# Interface mutations in an antibody Fv modelled against Pam3 gp18

A phenylalanine, set among hydrophobic strand residues and near an arginine and a glutamine, marked the site studied here. The target was a cyanophage baseplate Pam3 plug gp18 domain-containing protein from Enterobacterales, possibly represented by a single domain.

Target sequence: MPLSRGSAYCRFRIQLGDHYLVIRLRWLTLYGYFCVDIHEQGQPVACGRALHPGVDLLAGLNNNLGKLVLRGATPTISNLGVDNKLEWIPNE

Starting Fv: VH: EVQLVQSGAEVKKPGESLKISCKGSGYDFEVYATGWVRQMPGKGLEWMGYILPLFSFIRYSEKFKVQVTISADKSISTAYLQWSSLKASDTAMYYCARGPDEGSSGGDMEVWGQGTLVTVSS VL: DIVMTQTPLSLSVTPGQPASISCRSSQSVPVNRGHILLHWYLQKPGQSPQLLIYEGSNRASGVPDRFSGSGSGTDFTLKISRVEAEDVGVYYCMQSKSTPNTFGQGTKVEIK

Computed backbone of the complex, before any changes:
């Protein structure tokens, strides 16, 4: 059952270097976009960020994780992970 | 019940292509990493890479990056490992494994498939 | 790449006796943001690997309490307080601190 498509909420983990981030996406029905919260080891890294194409989800965090950017179409409940993908651009 | 079921054993000749599969069930497949591990005959375990299917987020061990392709089909909860041209040195057991849930810090592999034996010989 | 070195490579144990397996990393696997990204697996004869210990010392679900993990930095240890016949197989440590994740070469445990 493909539960992530058509879901107003999803949670997943990615590894960026030696960091394991838990990323939560919540659809904000009133505003029509996903809100992003990022935790590492239960501690918030970033909260309340909008998931828009081309926007670095790690911007302004003063870390060496590089950039984490959504590419493709503006995400909706129905197209998440279908018409868009997440790209990690590590620091050199 | 969380399960990973892999495709059956393969006997191939050098130069042939191959795509083996790993089907996950009992969990939300696309939001968990699925990793691949190689075990050459009589040898230990080697981590090859993983995929997070939701966004097709893939990481490879540099050793395997040009040798194999990792992919997934989210609609059927299946991850794949693929060779465009097999070599005799690709003869090995290949395991898929699911990455941790939220309770772990990351990188451990909690659930394993049964393995797919790939034999490449003339 | 972080090289994981296990000692001994082979261990023959009388049933009921303790066993200890060492794993040493070529680079520190420190407590990183509160976690030690060092894990232990058992591969029983003819079976897939199974997770025993994650994050240095946490037992995976269903793993008996005779298994314990400890250590930090570059030195890690798996202990079996009383070896049973079902504990036969090859034990691997694995670090997930940095990509690529790497396993030790394995320690074969057999019953004497």
């Amino acid at each position: 059952m493909p539960l992530s498509r058509g879901s107003a909420y999803c949670r997943f983990r990615i590894q960026l270097g030696d960091h394991y981030l838990v990323i939560r996406l919540r659809w904000l029905t009133l505003y029509g976009y996903f809100c992003v919260d990022i935790h590492e080891q239960g501690q918030p890294v970033a909260c309340g960020r909008a998931l828009h194409p081309g926007v670095d989800l790690l911007a302004g965090l003063n870390n060496n994780l590089g950039k984490l950017v959504l590419r493709g179409a503006t995400p909706t409940i129905s197209n998440l992970g279908v018409d868009n993908k997440l790209e990690w651009i590590p620091n050199e | 019940e969380v399960q990973l079921v892999q495709s059956g054993a393969e006997v191939k000749k050098p130069g042939e292509s191959l795509k083996i599969s790993c089907k996950g069930s009992g969990y939300d497949f696309e939001v968990y990493a699925t990793g691949w591990v190689r075990q050459m005959p009589g040898k230990g375990l080697e981590w090859m890479g993983y995929i997070l299917p939701l966004f097709s987020f893939i990481r490879y061990s540099e050793k395997f990056k040009v040798q194999v392709t990792i992919s997934a089909d989210k609609s059927i909860s299946t991850a794949y490992l693929q060779w465009s041209s097999l070599k005799a040195s690709d003869t090995a057991m290949y395991y898929c494994a699911r990455g941790p849930d939220e309770g772990s810090s990351g990188g451990d592999m909690e659930v394993w498939g049964q393995g797919t034996l790939v034999t490449v010989s003339s | 790449d972080i090289v994981m070195t296990q000692t001994p490579l082979s261990l023959s144990v009388t049933p009921g006796q303790p066993a200890s397996i060492s794993c040493r990393s070529s680079q520190s696997v420190p407590v990183n943001r509160g976690h030690i990204l060092l894990h232990w697996y058992l591969q029983k004869p003819g079976q897939s690997p199974q997770l025993l210990i994650y994050e240095g010392s946490n037992r995976a679900s269903g793993v008996p309490d005779r298994f314990s993990g400890s250590g930090s930095g570059t030195d890690f240890t798996l202990k079996i307080s009383r070896v049973e016949a079902e504990d036969v197989g090859v034990y691997y440590c694995m670090q997930s601190k940095s990509t690529p994740n790497t396993f030790g070469q394995g320690t074969k445990v057999e019953i004497k």

All structures and binding effects were predicted by computation, and none was measured. Residues were numbered sequentially along each chain rather than by an antibody scheme.

In the starting model, heavy-chain Leu52, Leu54 and Phe55 of CDR-H2 gathered around target Phe12, while the light chain reached target Asp18, Tyr20, Glu40 and Gln41. Each candidate was built on and compared with the best design up to that point, termed the baseline.

## Candidate 1

With heavy-chain Arg59Trp and Ser104Tyr, predicted binding fell sharply. In the baseline, Arg59 of CDR-H2 lay against target Trp88, and Ser104 of CDR-H3 made a backbone hydrogen bond to target Arg13. The bulky rings may have fitted poorly, but no reliable complex emerged to show this. The starting design was retained.

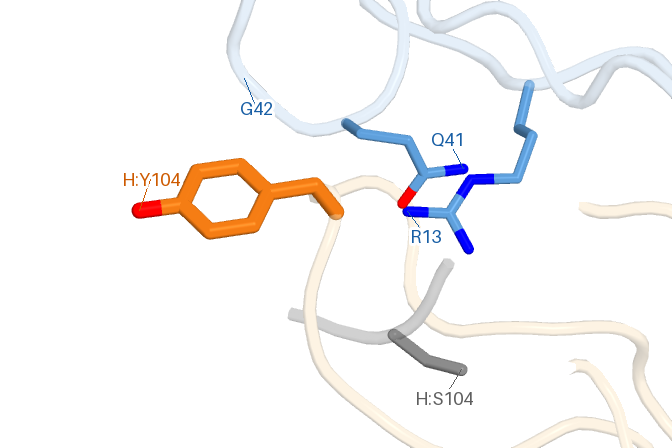
Heavy-chain Ser104Tyr overlaid on the earlier pose, with the old side chain gray, the new one orange, and target Arg13, Gln41 and Gly42 blue. The close-ups each come from a single predicted structure, whose polar contacts are dashed; the description keeps to bonds found in a majority of the models.

## Candidate 2

The mutant combining heavy-chain Phe55Ile and Gly106Ala with light-chain Ser98Arg was expected to bind far more avidly than the baseline. Ile55 kept its predecessor's contacts with target Phe12, Leu70, Leu80 and Leu86, gave up Leu25, Gly81 and Lys85, and formed a backbone-to-backbone hydrogen bond with Leu86. Heavy-chain Ser56 took over target Gly81 and Lys85, and heavy-chain Leu54 reached target Cys10, suggesting that the smaller side chain let CDR-H2 settle more snugly.

In CDR-L3, Ser98 had only grazed target Gln15, whereas the long, positive Arg98 formed a salt bridge with target Asp18. Ala106 in CDR-H3 made no lasting contact. Heavy-chain Lys74 lost its hydrogen bond to target Gly81, and light-chain His35 left target Gln41. The mutations could not be credited separately, and all three entered the baseline.

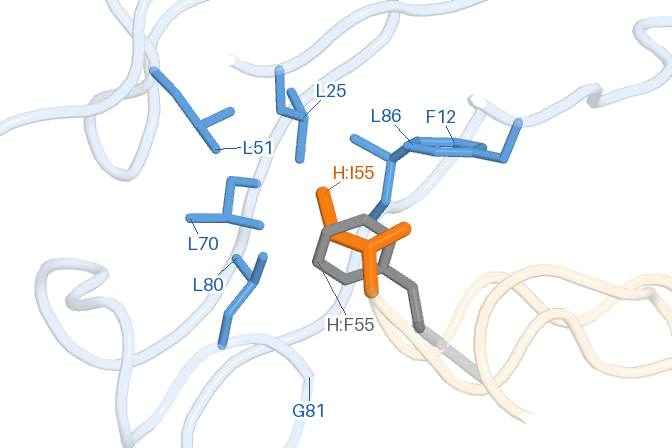
Heavy-chain Phe55Ile among target Phe12, Leu25, Leu70, Leu80 and Leu86.

## Candidate 3

Heavy-chain Val31Asn and Ser56Thr were considered with light-chain Lys97His. Modelled affinity was neither appreciably raised nor lowered. Thr56 stayed against target Gly81 and Lys85 and added hydrogen bonds to the backbones of Gly81 and Leu86. His97 kept a backbone hydrogen bond to target Gln15 and also touched Asp18. Asn31 in CDR-H1 had no stable partner, and heavy-chain Leu54 lost target Leu80, perhaps offsetting the gains. The baseline was kept.

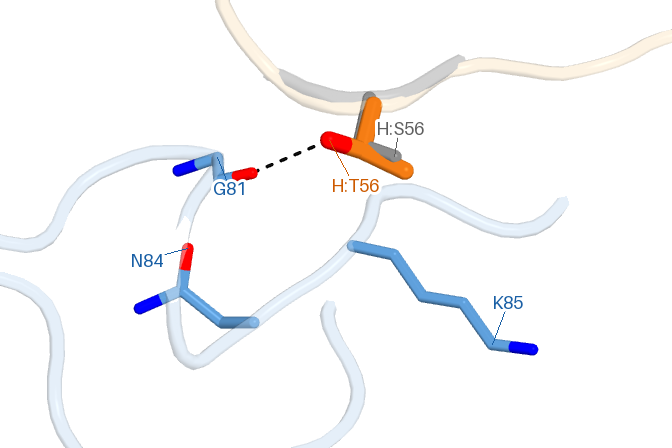
Heavy-chain Ser56Thr beside target Gly81, Asn84 and Lys85.

## Candidate 4

With heavy-chain Val31Trp and light-chain Arg98Lys and Asn101Thr, computed binding dropped steeply. Val31 had brushed target Arg11 and Phe12, Asn101 had brushed target Gln15, and Arg98 had paired with target Asp18. Lysine preserved the charge, so arginine's shape or either companion mutation may have mattered. The candidate could not be placed confidently and was discarded.

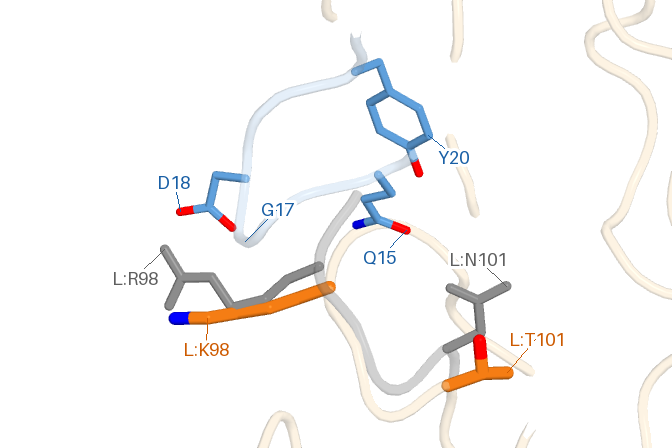
Light-chain Arg98Lys and Asn101Thr near target Gln15, Asp18 and Tyr20.

## Candidate 5

The heavy-chain Asp28Leu and Phe57Thr mutant was expected to bind much less avidly than the baseline. Asp28 in CDR-H1 had no persistent contact, whereas Phe57 in CDR-H2 covered target Ile14, Leu16, Leu86 and Trp88. A small, polar threonine probably could not cover this hydrophobic patch, although no dependable structure confirmed it. Neither mutation was kept.

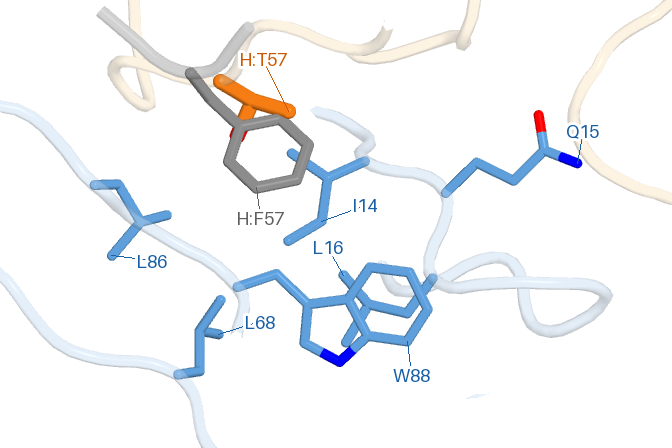
Heavy-chain Phe57Thr overlaid on the earlier pose, with target Ile14, Leu16, Leu86 and Trp88.

## Candidate 6

Heavy-chain Tyr50Val was paired with heavy-chain Phe57Val. Predicted affinity was greatly lowered. Tyr50 in CDR-H2 had lightly touched target Ile14 and Gln15, beside the patch under Phe57. Valine retained hydrophobic character, so the lost reach of one or both rings was a plausible cause. The binding geometry was uncertain, and the baseline stood.

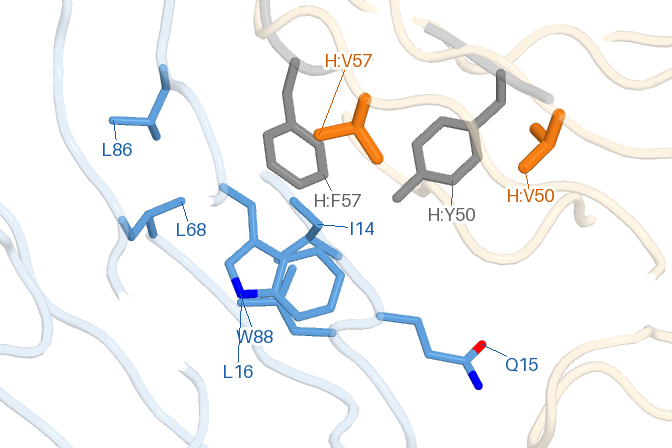
Heavy-chain Phe57Val and Tyr50Val with target Ile14, Gln15, Leu16 and Trp88.

## Candidate 7

With heavy-chain Leu52Asp, Phe57Tyr and Gly103Tyr, modelled binding went down markedly. Leu52 had rested on target Phe12 and Phe57 on the adjoining patch, while Gly103 in CDR-H3 had no regular partner. Burying a carboxylate against a phenyl ring is generally costly, but without a credible complex this remained an inference. The set was dropped.

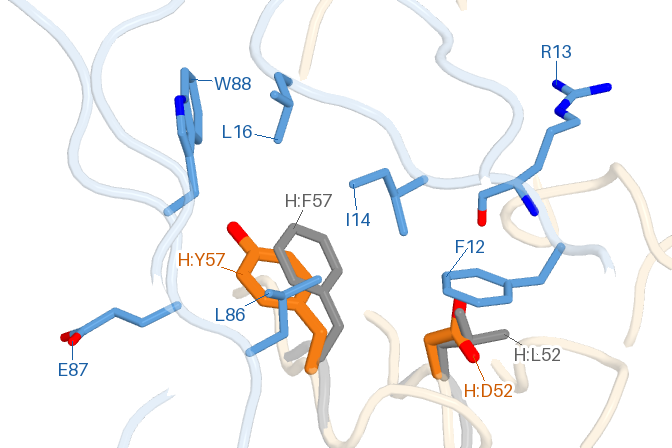
Heavy-chain Phe57Tyr and Leu52Asp overlaid on the earlier pose, with target Phe12, Ile14, Leu86 and Trp88.

## Candidate 8

The heavy-chain Glu30Trp, Phe57Tyr and Pro100Tyr mutant was predicted to bind less avidly than the baseline. In CDR-H1, Glu30 had touched target Met1 and formed a salt bridge with Arg5; Trp30 instead leaned on target Arg5 and Val82. Tyr57 hydrogen-bonded to the backbone of target Gln15 but lost Leu16, and Tyr100 found no stable contact. Heavy-chain Leu54 and Lys74 both released target Leu80. New hydrogen bonds, including those to target Gly81, apparently did not repay these losses, and the baseline remained.

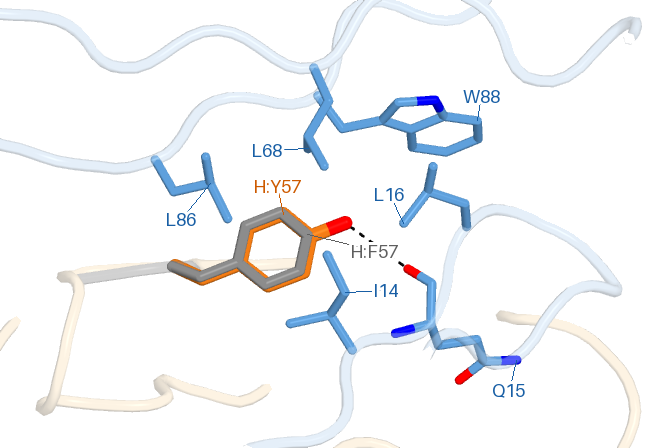
Heavy-chain Phe57Tyr facing target Ile14, Gln15, Leu16, Leu86 and Trp88.

## Candidate 9

Heavy-chain Asp101Arg was combined with light-chain Thr99Asn. Computed affinity was lowered substantially. Asp101 in CDR-H3 had skirted target Arg13, and Thr99 in CDR-L3 had hydrogen-bonded to target Gln15. Arginine's bulk or disruption of that bond may have been responsible, but the complex was too uncertain to tell. Neither mutation advanced.

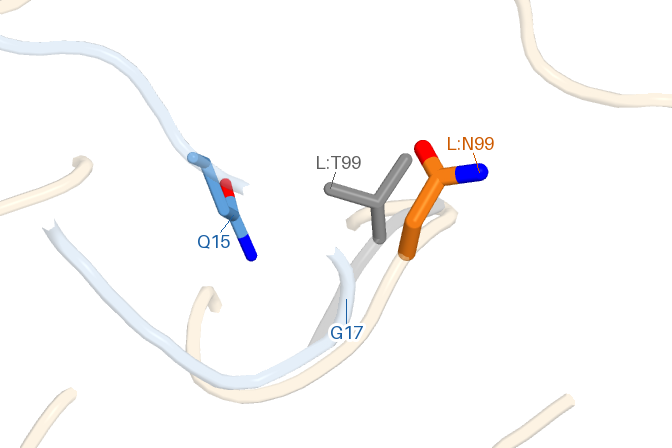
Light-chain Thr99Asn overlaid on the earlier pose, with target Gln15 and Gly17.

## Candidate 10

With heavy-chain Leu54Tyr and Phe57Ile and light-chain Asn32Tyr, predicted binding declined severely. Leu54 had nestled among target Cys10, Phe12 and Leu80, and Asn32 in CDR-L1 had hydrogen-bonded to target Gln41. Crowding at either site, or removal of the Phe57 ring, could have accounted for the decline. No trustworthy pose resulted, and the baseline was unchanged.

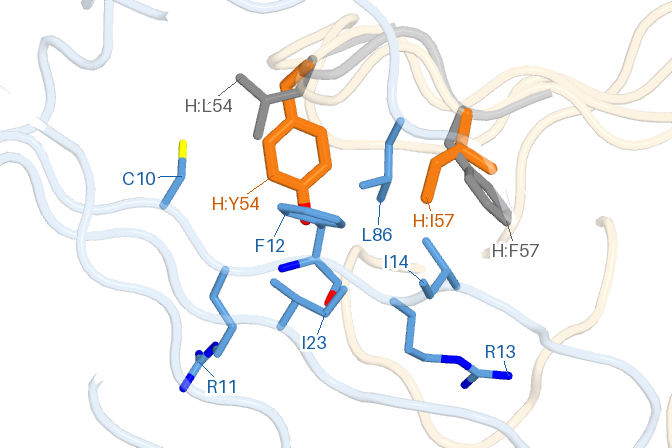
Heavy-chain Phe57Ile and Leu54Tyr overlaid on the earlier pose, with target Cys10, Phe12, Ile14 and Leu86.

## Candidate 11

The heavy-chain Leu52Asp and Gly103Glu mutant was expected to bind far less avidly than the baseline, and was set aside. Its contacts could not be assigned reliably. Because Leu52 had lain on target Phe12 while Gly103 lacked a steady contact, charge at position 52 was again the likelier cause, although lost glycine flexibility could equally fit both Leu52Asp candidates.

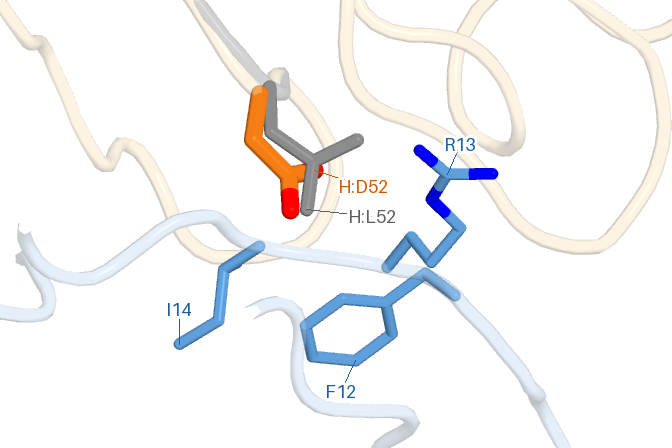
Heavy-chain Leu52Asp overlaid on the earlier pose, with target Phe12, Arg13 and Ile14.

## Candidate 12

Heavy-chain Phe57Val, Pro100Asp and Glu102Met were introduced together. Modelled affinity was much lower than that of the baseline, which was retained. Pro100 had only grazed target Arg13, but Glu102 in CDR-H3 had formed a salt bridge with target Arg11, which neutral methionine could not supply. This probably compounded the loss of the Phe57 ring, though the new interface was unresolved.

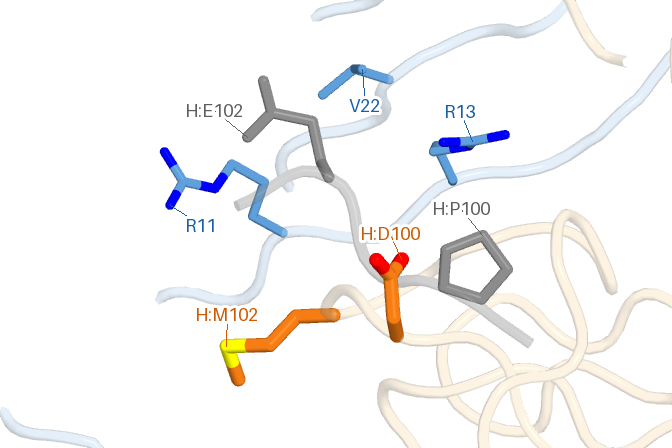
Heavy-chain Glu102Met and Pro100Asp overlaid on the earlier pose, with target Arg11, Arg13 and Val22.

## Candidate 13

With heavy-chain Phe57Thr and Pro100Tyr and light-chain Lys97His, computed binding fell heavily. No convincing complex formed, and the candidate was dropped. His97 and Tyr100 had each appeared earlier in a well-defined complex, so suspicion rested mainly on threonine leaving target Ile14, Leu16, Leu86 and Trp88 poorly covered.

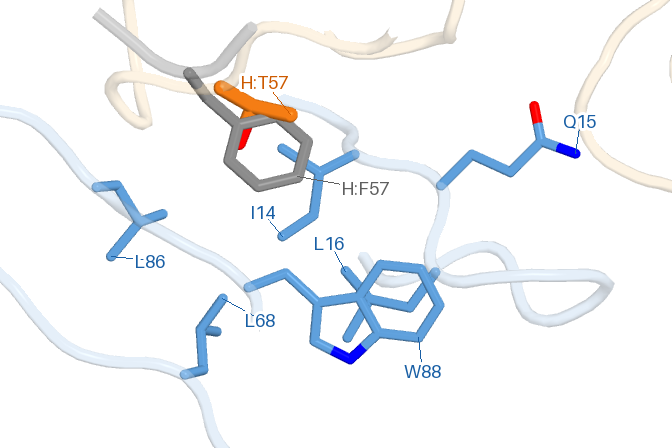
Heavy-chain Phe57Thr superposed on the earlier pose beside target Ile14, Leu16, Leu86 and Trp88.

## Candidate 14

The mutant carrying heavy-chain Arg59Tyr and Pro100Ala with light-chain Asn32Asp was predicted to bind about as well as the baseline. Tyr59 lay against target Trp88 as arginine had, suggesting that either flat group could serve. Ala100 lost a marginal contact with target Arg13, and Asp32 lost the hydrogen bond to target Gln41. Light-chain Thr99 exchanged its hydrogen bond to target Gln15 for packing, and heavy-chain Leu54 left target Leu80. Nothing was carried forward.

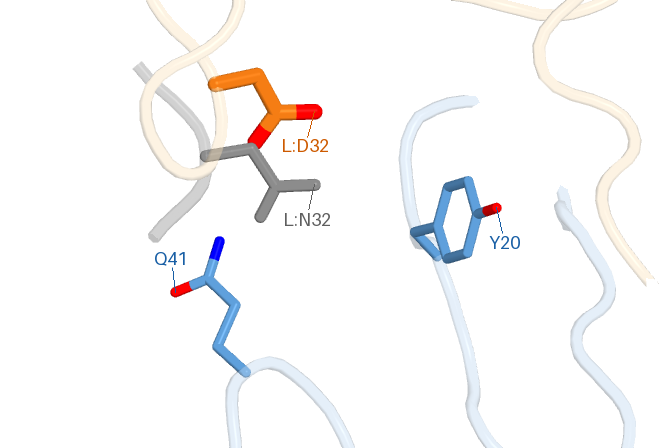
Light-chain Asn32Asp near target Tyr20 and Gln41.

## Candidate 15

Light-chain Val31Tyr and Asn101His were considered together. Relative to the baseline, predicted affinity was greatly raised. Asn101 in CDR-L3 had scarcely reached target Gln15, whereas His101 hydrogen-bonded to it, and the bond from light-chain Thr99 disappeared. The imidazole may have offered the glutamine a better-placed partner. Position 31 in CDR-L1 had no sustained contact before or after, but an indirect contribution could not be excluded. Both mutations joined the baseline.

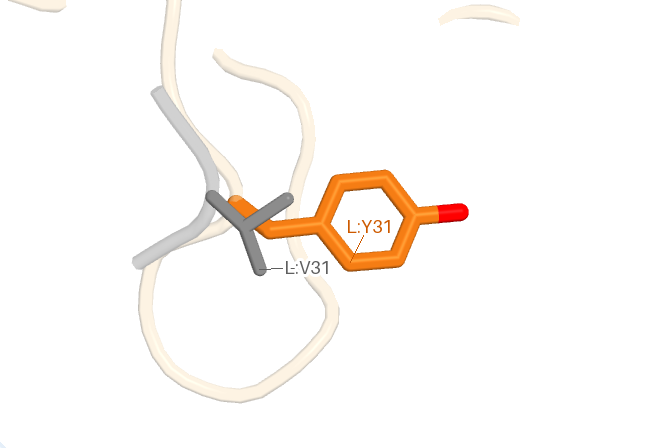
Light-chain Val31Tyr, with no target residue close enough to be drawn.

## Candidate 16

With heavy-chain Thr34Ile and Ser104Asp and light-chain Val29Ala, modelled binding stayed roughly level. Positions 34 and 29, in CDR-H1 and CDR-L1, remained without steady contacts. Asp104 lost the backbone hydrogen bond to target Arg13, but heavy-chain Gly103 formed one, apparently compensating. Heavy-chain Val31 gained target Cys10, while heavy-chain Glu102 left target Phe12. The baseline was kept.

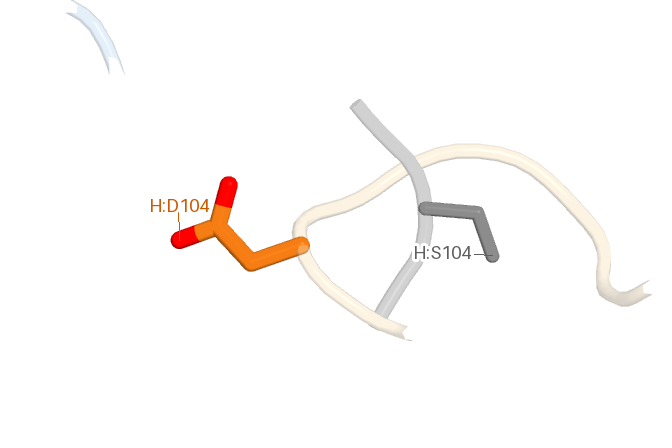
Heavy-chain Ser104Asp, with the old binder overlaid on the new pose and no target residue close enough to be drawn.

## Candidate 17

The mutant bearing heavy-chain Asp101Lys and Ser104Asp with light-chain Leu37Phe was expected to bind much as the baseline did. Lys101 brought positive charge near target Arg11. However, it and heavy-chain Ser105 made backbone hydrogen bonds to target Arg13 in place of the one from position 104, possibly balancing the repulsion. Phe37 in CDR-L1 rested on target Tyr20 as leucine had. The mutations were not adopted.

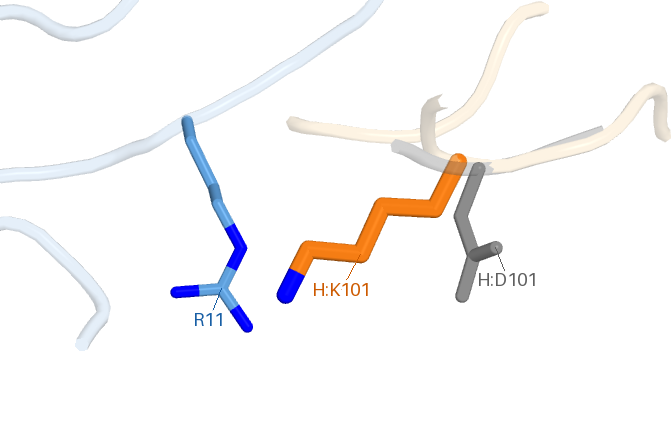
Heavy-chain Asp101Lys beside target Arg11.

## Candidate 18

Heavy-chain Leu54Phe was combined with light-chain Ser96Met and His101Gln. Computed affinity was sharply lowered. Phe54 kept target Cys10, Phe12 and Leu80 and added Arg5. Met96 in CDR-L3 retained backbone hydrogen bonds to target Gln15 and Tyr20 and added packing against the latter, while Gln101 still bonded to target Gln15. Heavy-chain Tyr50 lost a hydrogen bond to that residue's backbone, but the contacts overall did not explain so large a fall. The baseline stood.

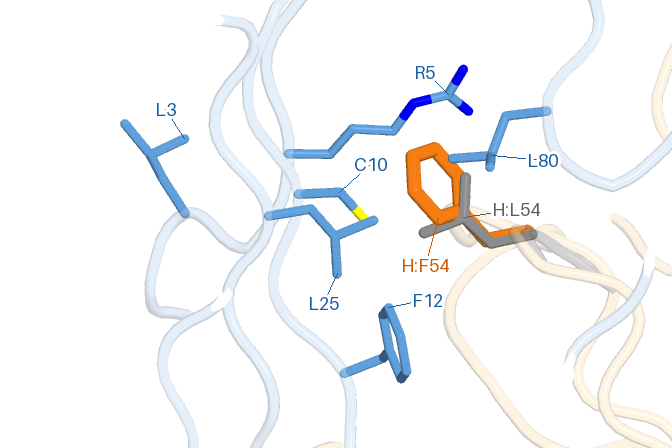
Heavy-chain Leu54Phe among target Arg5, Cys10, Phe12 and Leu80.

## Final design and target preferences

Candidate 15 was the best design overall, with a confidently modelled interface and far stronger predicted binding than the starting Fv. It carried heavy-chain Phe55Ile and Gly106Ala and light-chain Val31Tyr, Ser98Arg and Asn101His.

Final Fv: VH: EVQLVQSGAEVKKPGESLKISCKGSGYDFEVYATGWVRQMPGKGLEWMGYILPLISFIRYSEKFKVQVTISADKSISTAYLQWSSLKASDTAMYYCARGPDEGSSAGDMEVWGQGTLVTVSS VL: DIVMTQTPLSLSVTPGQPASISCRSSQSVPYNRGHILLHWYLQKPGQSPQLLIYEGSNRASGVPDRFSGSGSGTDFTLKISRVEAEDVGVYYCMQSKRTPHTFGQGTKVEIK

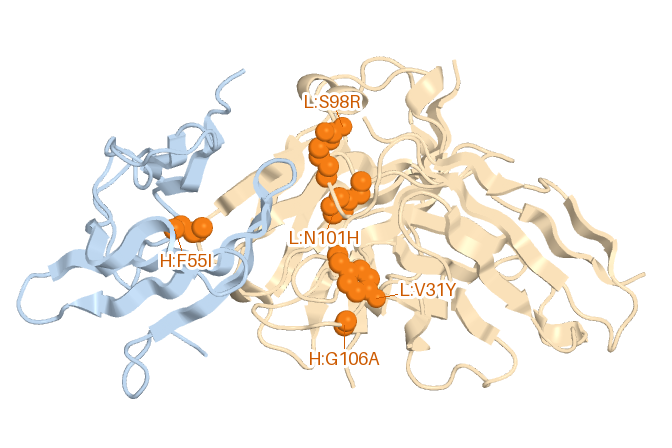
The final complex, with the target pale blue, the binder pale orange and side chains differing from the start as orange spheres.

Because mutations came in groups, preferences at single positions were inferred. The predictions favored a hydrophobic heavy-chain CDR-H2, with aliphatic Leu52, Leu54 and Ile55 around target Phe12, and Phe57 across target Ile14, Leu16, Leu86 and Trp88. Arginine or tyrosine served at heavy-chain position 59. In CDR-H3, they favored keeping Glu102 near target Arg11 and a backbone hydrogen bond to target Arg13, which several loop positions could supply. On the light chain, they favored polar partners, with Arg98 at target Asp18 and His101 at target Gln15, alongside leucine or phenylalanine at position 37 against target Tyr20.

The predictions disfavored every candidate that replaced heavy-chain Phe57, put an acid at heavy-chain position 52 or placed an aromatic ring at heavy-chain position 54. Added contacts did not by themselves raise predicted affinity; the favored designs preserved the hydrophobic center and matched the polar residues beside it.